# A minibinder against a Myxococcota hemerythrin domain

The starting design was a 65-residue, three-helix minibinder that laid its first helix across a hemerythrin domain-containing protein from Myxococcota.

Target sequence: MHRSGPGRILVELEAQHAELRKMMDRCEESIDELEQGRIDVADIARETARLRLAFTAHNTFEEQSLRPILLANDAFGIVRCDRMIEDHIAEHRELRERMQAATDSTAHLRDVIETLRAHLDAEERYLLTAKVLRAHAVGE

Starting binder: MSEKLSPSWIYFLAFQLYPYVDEEDKEKIKKLIDEYESIDDDDKSAKAKVLDKMIELKDEIQDSQ

Folding the sequences together gives this model.
Amino acid sequence: MHRSGPGRILVELEAQHAELRKMMDRCEESIDELEQGRIDVADIARETARLRLAFTAHNTFEEQSLRPILLANDAFGIVRCDRMIEDHIAEHRELRERMQAATDSTAHLRDVIETLRAHLDAEERYLLTAKVLRAHAVGE
Amino acid sequence: MSEKLSPSWIYFLAFQLYPYVDEEDKEKIKKLIDEYESIDDDDKSAKAKVLDKMIELKDEIQDSQ
């Protein structure tokens, strides 16, 4: 029996986070190399574009996968759950825009990567948890 | 974690806590959300202070458990 339950979605999202972190590690290494004069701006721009594309695909999967789960688990109230979801989507869009705009300096790129790490950490701490996602699957 | 969270993460904290707390704490959560929503969207500093209050409430609830 194949299931598309919260557990499968959580495993997939965690794998995507791990891959994004590897890409962020590489971007940070490349920033250091650029500042040491070992690579050029085109190399970092290419890596940043790859990270932005992967983050965009991750956002799309996360937003589409979590919406029905969050709505089904909403003991708080649909109006505020919808607000929660829309604010999260807006935060993803803002981060993508900052990544696109950060190609003009290594200081901007470091700040965006730091913010992106904080975003992934917060998701793992506050959103991608058994209490939020598995309460629906467990406590029915 | 750097405290670079958008203030709107207050909704995820409320969502995580609300089903698992007593009525007194549910009322505290509702009041913080009402306070957050009463603040102009452009006043992100004031909204961030409300997020901090929700984080403190979460810590108090988890420490008492």

Helix 1 covered the target's Phe76, Met84, His88 and Tyr126. Helix 2 formed salt bridges with the target's Arg80, and helix 3 reached Tyr126. All structures and binding effects here were computed, not measured. Each variant was built on the best design so far, called the parent.

## Helix 1 and its flanks

The first variant was Phe12→His + Lys58→Phe. The binder's Phe12 had packed against the target's Met84, His88 and Leu127, and Lys58 against Tyr126. Introducing the pair was predicted to raise binding, and it became the parent. His12 kept the packing and added a hydrogen bond to His88, Phe58 lay against Tyr126, and the binder's Asp59 gained a salt bridge to the target's Arg125. Either new ring could have helped.

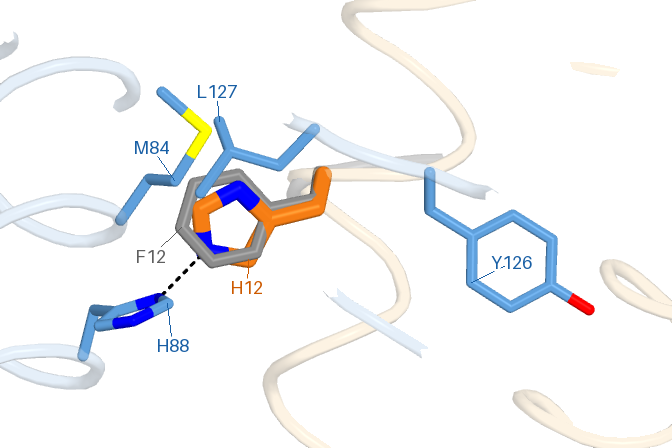
Phe12→His with the target's Met84, His88, Tyr126 and Leu127; old side chains are gray, new ones orange and target residues blue. Only one of the repeated predictions is pictured each time, with dashes for its possible hydrogen bonds; a bond that most other predictions lack is treated as absent in the text.

Tyr11→Leu replaced a ring that packed on the target's Arg80, Arg83 and Met84 and hydrogen-bonded to Arg83. Judged against the parent, the modelled hold was about the same, so the parent stayed. Leu11 made no steady contact, but new ones elsewhere, including a hydrogen bond from the binder's Ser6 to the target's Glu91, may have compensated.

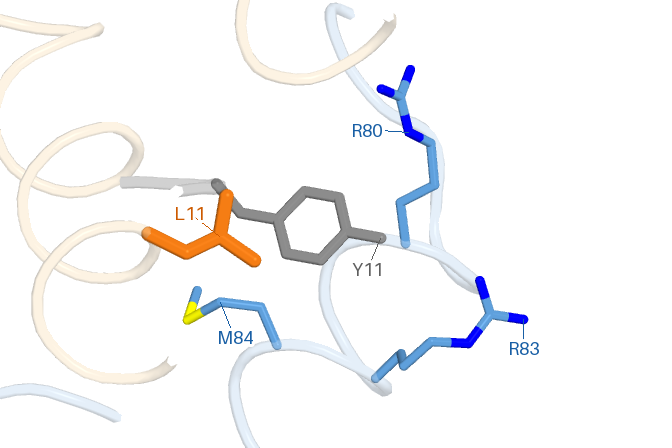
Tyr11→Leu with the target's Arg80, Arg83 and Met84.

In Ser8→Trp + Tyr20→Phe, the serine had rested on the target's Asp87, while the tyrosine grazed Lys131, Val132 and Ala135. The pair left the predicted hold looser and was dropped. Both new rings made more contact, but the binder's His12 lost its hydrogen bond and Trp9 its packing on the target's Glu91. Trp8, now touching His88 and Glu91, may have crowded its neighbors.

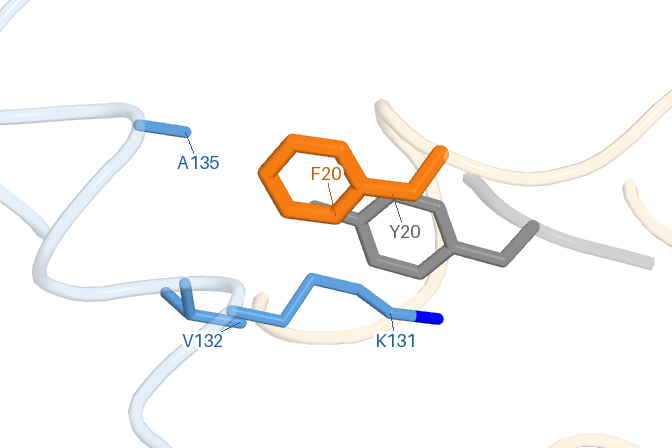
Tyr20→Phe with the target's Lys131, Val132 and Ala135.

Lys30→Gln changed a helix 2 residue with no steady target contact. It was predicted to strengthen binding and was carried forward. Gln30 only brushed the target's Phe76 and Arg80, which hardly explained the gain, though removing a positive charge near that arginine may have eased repulsion.

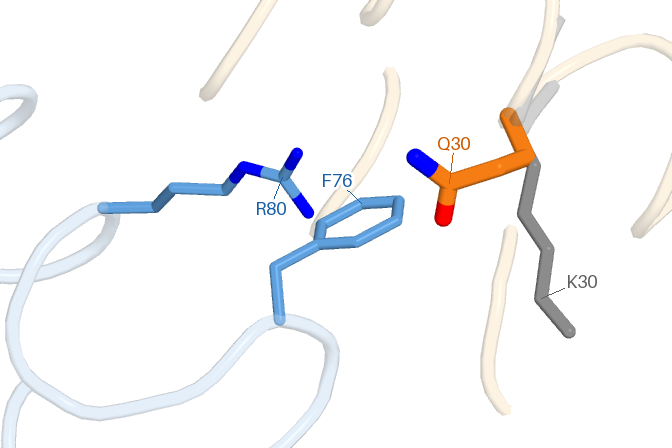
Lys30→Gln with the target's Phe76 and Arg80.

## The face of helix 1

Ser8→Lys + His12→Glu altered the binder's contact with the target's Asp87 and the ring bonded to His88. Against the parent, the computed hold was far looser, and no reliable bound arrangement emerged. Placing a carboxylate beside the target's Met84 and Leu127 was plausibly costly, although Lys8 could have contributed.

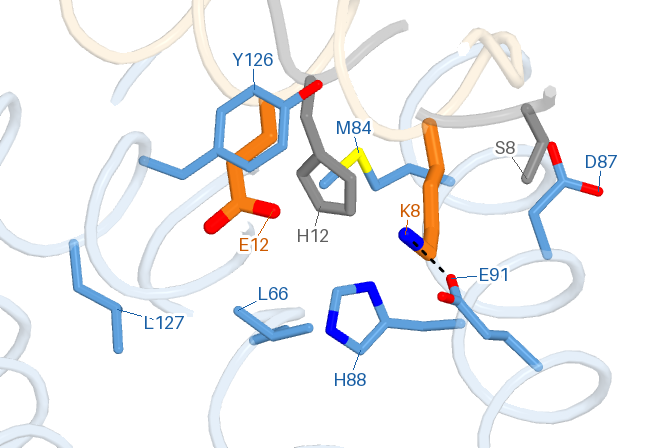
Ser8→Lys + His12→Glu with target residues including Met84, Asp87, His88 and Leu127.

Leu13→Glu replaced a side chain that packed on the target's Tyr126. It left the predicted hold much weaker, with the binder's placement uncertain. The tyrosine ring probably needed a nonpolar partner here, since burying a charge means stripping away its water.

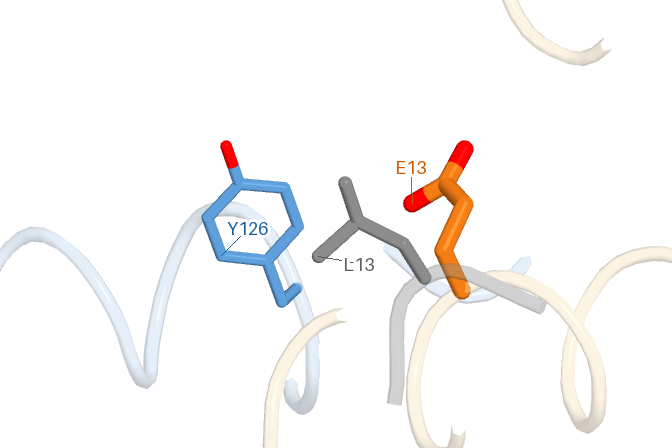
Leu13→Glu with the target's Tyr126.

In Leu5→Tyr + Ala14→Glu, the leucine had touched the target's Ala118 and Ala122, and the alanine Phe76. Introducing both was predicted to lower binding sharply. The complex could not be modelled with confidence; extra bulk at either site, or charge against Phe76, might have been responsible.

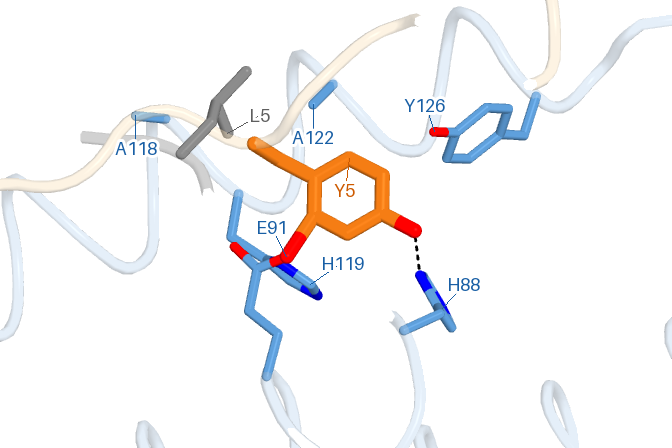
Leu5→Tyr with target residues including Ala118, His119 and Ala122.

His12→Gln + Phe15→Val removed the binder's ring at the target's His88 and another lying among Asn73, Phe76, Cys81 and Met84. The modelled hold was far looser than the parent's, without a dependable binding position. Valine probably could not fill the phenylalanine's space, though the loss of histidine was not tested separately.

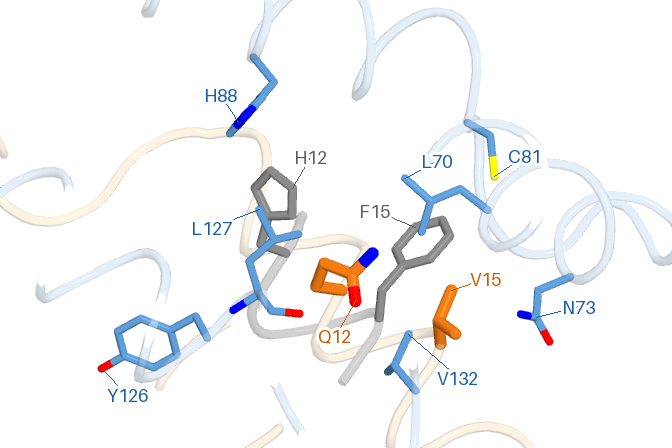
His12→Gln + Phe15→Val with target residues including Leu70, Asn73, Cys81 and His88.

## Around the target's Arg80 and Phe76

Glu37→Trp replaced a helix 2 residue salt-bridged to the target's Arg80. It left the predicted hold looser. Trp37 merely skimmed the target's Arg83, and the binder's Tyr11 lost its packing on Arg80. A neutral ring apparently could not replace the charge pair.

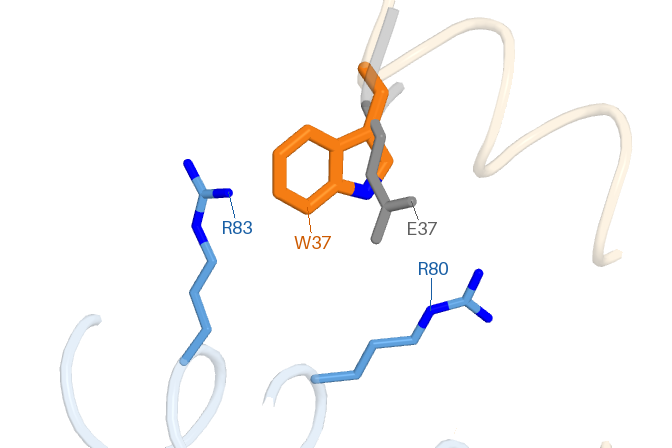
Glu37→Trp with the target's Arg80 and Arg83.

Leu5→Lys + Glu37→Val changed both the contact with the target's Ala118 and Ala122 and that same salt bridge. The pair was predicted to reduce binding greatly, and yielded no trustworthy complex. Losing the acid probably hurt again, and lysine may have suited the alanine patch poorly.

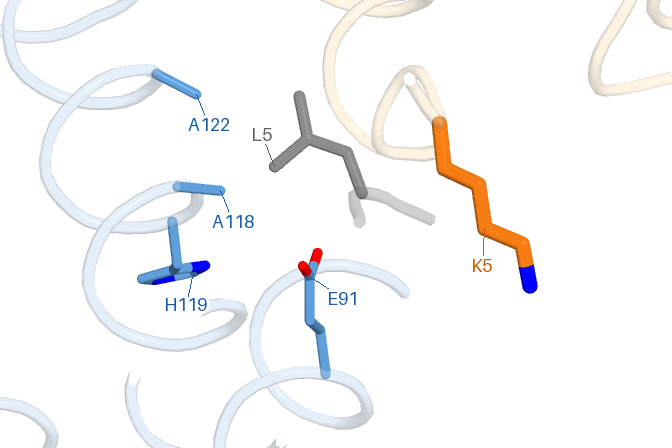
Leu5→Lys, overlaid on the parent's pose, with the target's Glu91, Ala118, His119 and Ala122.

Ala14→Val + Tyr18→Ile changed two binder residues that packed on the target's Phe76. Judged against the parent, the computed hold was much looser. Val14 still touched Phe76, but Ile18 met Ala75 instead, and the binder's Asp34 and Asp59 lost their salt bridges. The branched side chains may have shifted how the binder sat.

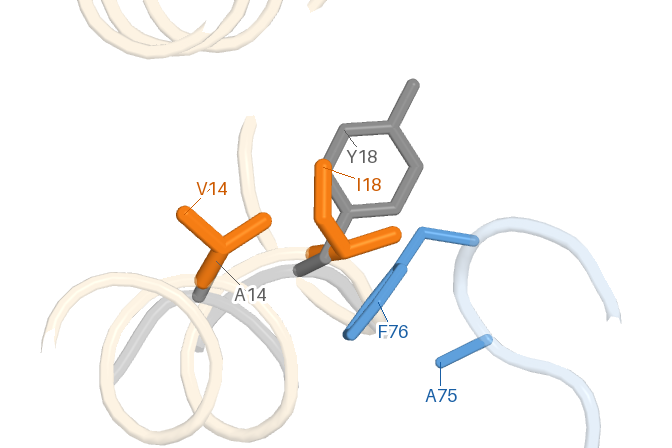
Ala14→Val + Tyr18→Ile with the target's Ala75 and Phe76.

Ala14→Leu, made alone, enlarged the methyl group facing the target's Phe76. It left the predicted hold far weaker, and the binder found no convincing position. With the glutamate and valine variants, this suggested a space too tight for larger side chains.

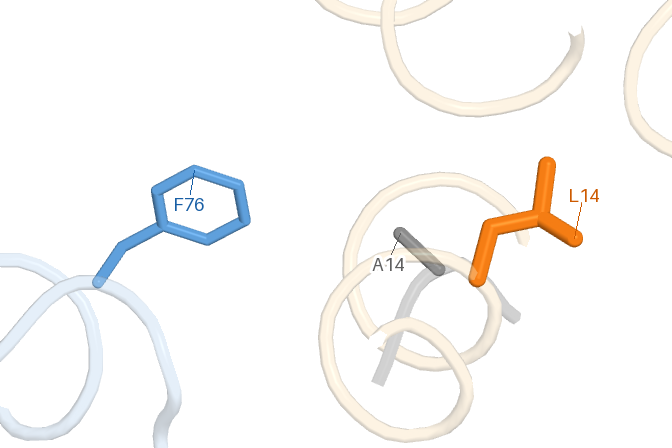
Ala14→Leu with the target's Phe76.

## The end of helix 1 and helix 3

In Gln16→Asn + Pro19→Asn, the glutamine had packed on the target's Tyr126, Thr129 and Val132 and hydrogen-bonded to Thr129; the proline had no steady contact. Introducing the pair was predicted to raise binding, and it became the parent. Asn16 hydrogen-bonded to the backbone of Tyr126 and still touched Val132, while Asn19 bonded to the target's Asn73. Short amides seemed to suit this edge, though neither could be credited alone.

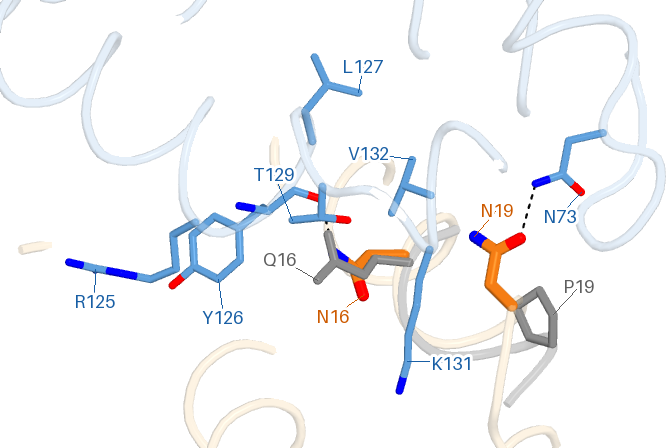
Gln16→Asn + Pro19→Asn with target residues including Asn73, Tyr126, Thr129 and Val132.

His12→Glu + Phe15→Lys replaced the binder's partner for the target's His88 and the ring now nestled among Leu70, Asn73, Phe76, Cys81, Met84 and Val132. Relative to the parent, the modelled hold was far looser, with no credible docking. Two charges were probably poorly tolerated on this largely nonpolar surface.

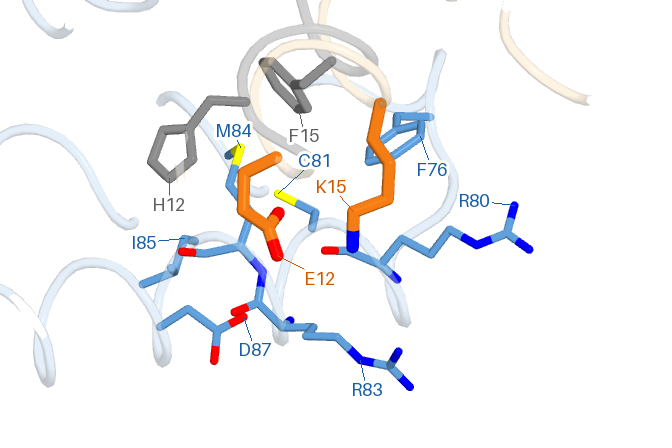
His12→Glu + Phe15→Lys, overlaid on the parent's pose, with target residues including Phe76, Cys81 and Met84.

Tyr18→Ile, this time alone, replaced the ring lying on the target's Ala75 and Phe76. It left the predicted hold much looser and the bound arrangement unresolved. Both variants carrying Ile18 thus suggested that isoleucine could not stand in for the broad, flat ring.

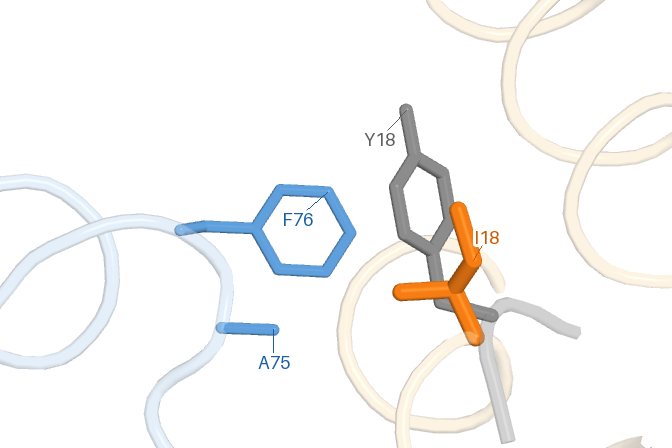
Tyr18→Ile with the target's Ala75 and Phe76.

Gln62→Glu changed a helix 3 residue that had no steady target contact. It was predicted to improve binding and was kept. Glu62 formed a salt bridge with the target's Arg125, and the binder's Phe58 gained packing on that arginine. Because glutamine and glutamate are similar in size, charge was the likely cause.

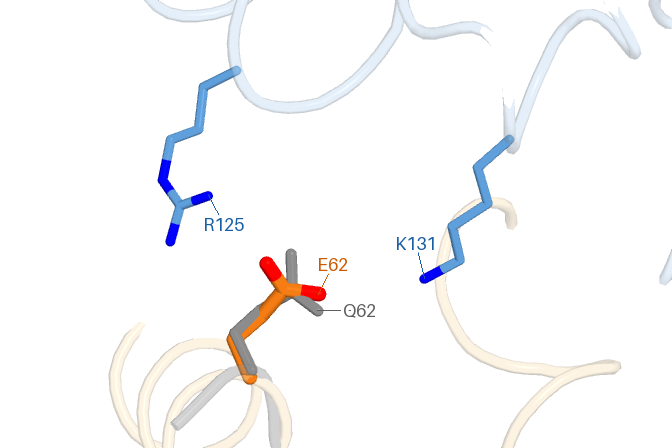
Gln62→Glu with the target's Arg125 and Lys131.

## What the target favors

The best design combined Phe12→His, Gln16→Asn, Pro19→Asn, Lys30→Gln, Lys58→Phe and Gln62→Glu. It was predicted to bind far better than the starting design, through a confidently modelled interface.

Final binder: MSEKLSPSWIYHLAFNLYNYVDEEDKEKIQKLIDEYESIDDDDKSAKAKVLDKMIELFDEIEDSQ

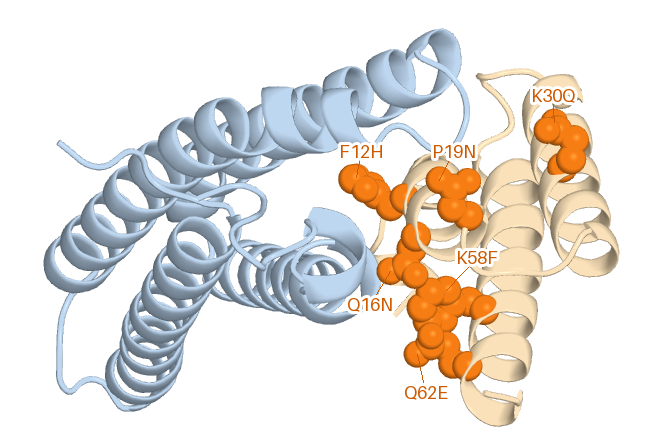
The final complex, with the target pale blue, the binder pale orange and side chains that differ from the start as orange spheres.

The predictions favored a closely fitted helix 1: nonpolar Leu13 against the target's Tyr126, and small Ala14 and aromatic Tyr18 against its Phe76. They also supported the binder's Phe15 near the target's Met84, His12 at its His88, and Phe58 at its Tyr126, although these were only varied in pairs. The binder's Trp9 packed extensively but was never changed, while its Tyr11 was replaceable by leucine.

Around that core, the predictions favored acids facing the target's arginines, with the binder's Glu37 at Arg80 and Glu62 at Arg125, alongside neutral amides at binder positions 16, 19 and 30. They argued against charges on the nonpolar face of helix 1, extra bulk at position 14, and giving up the ring at 18 or the acid at 37.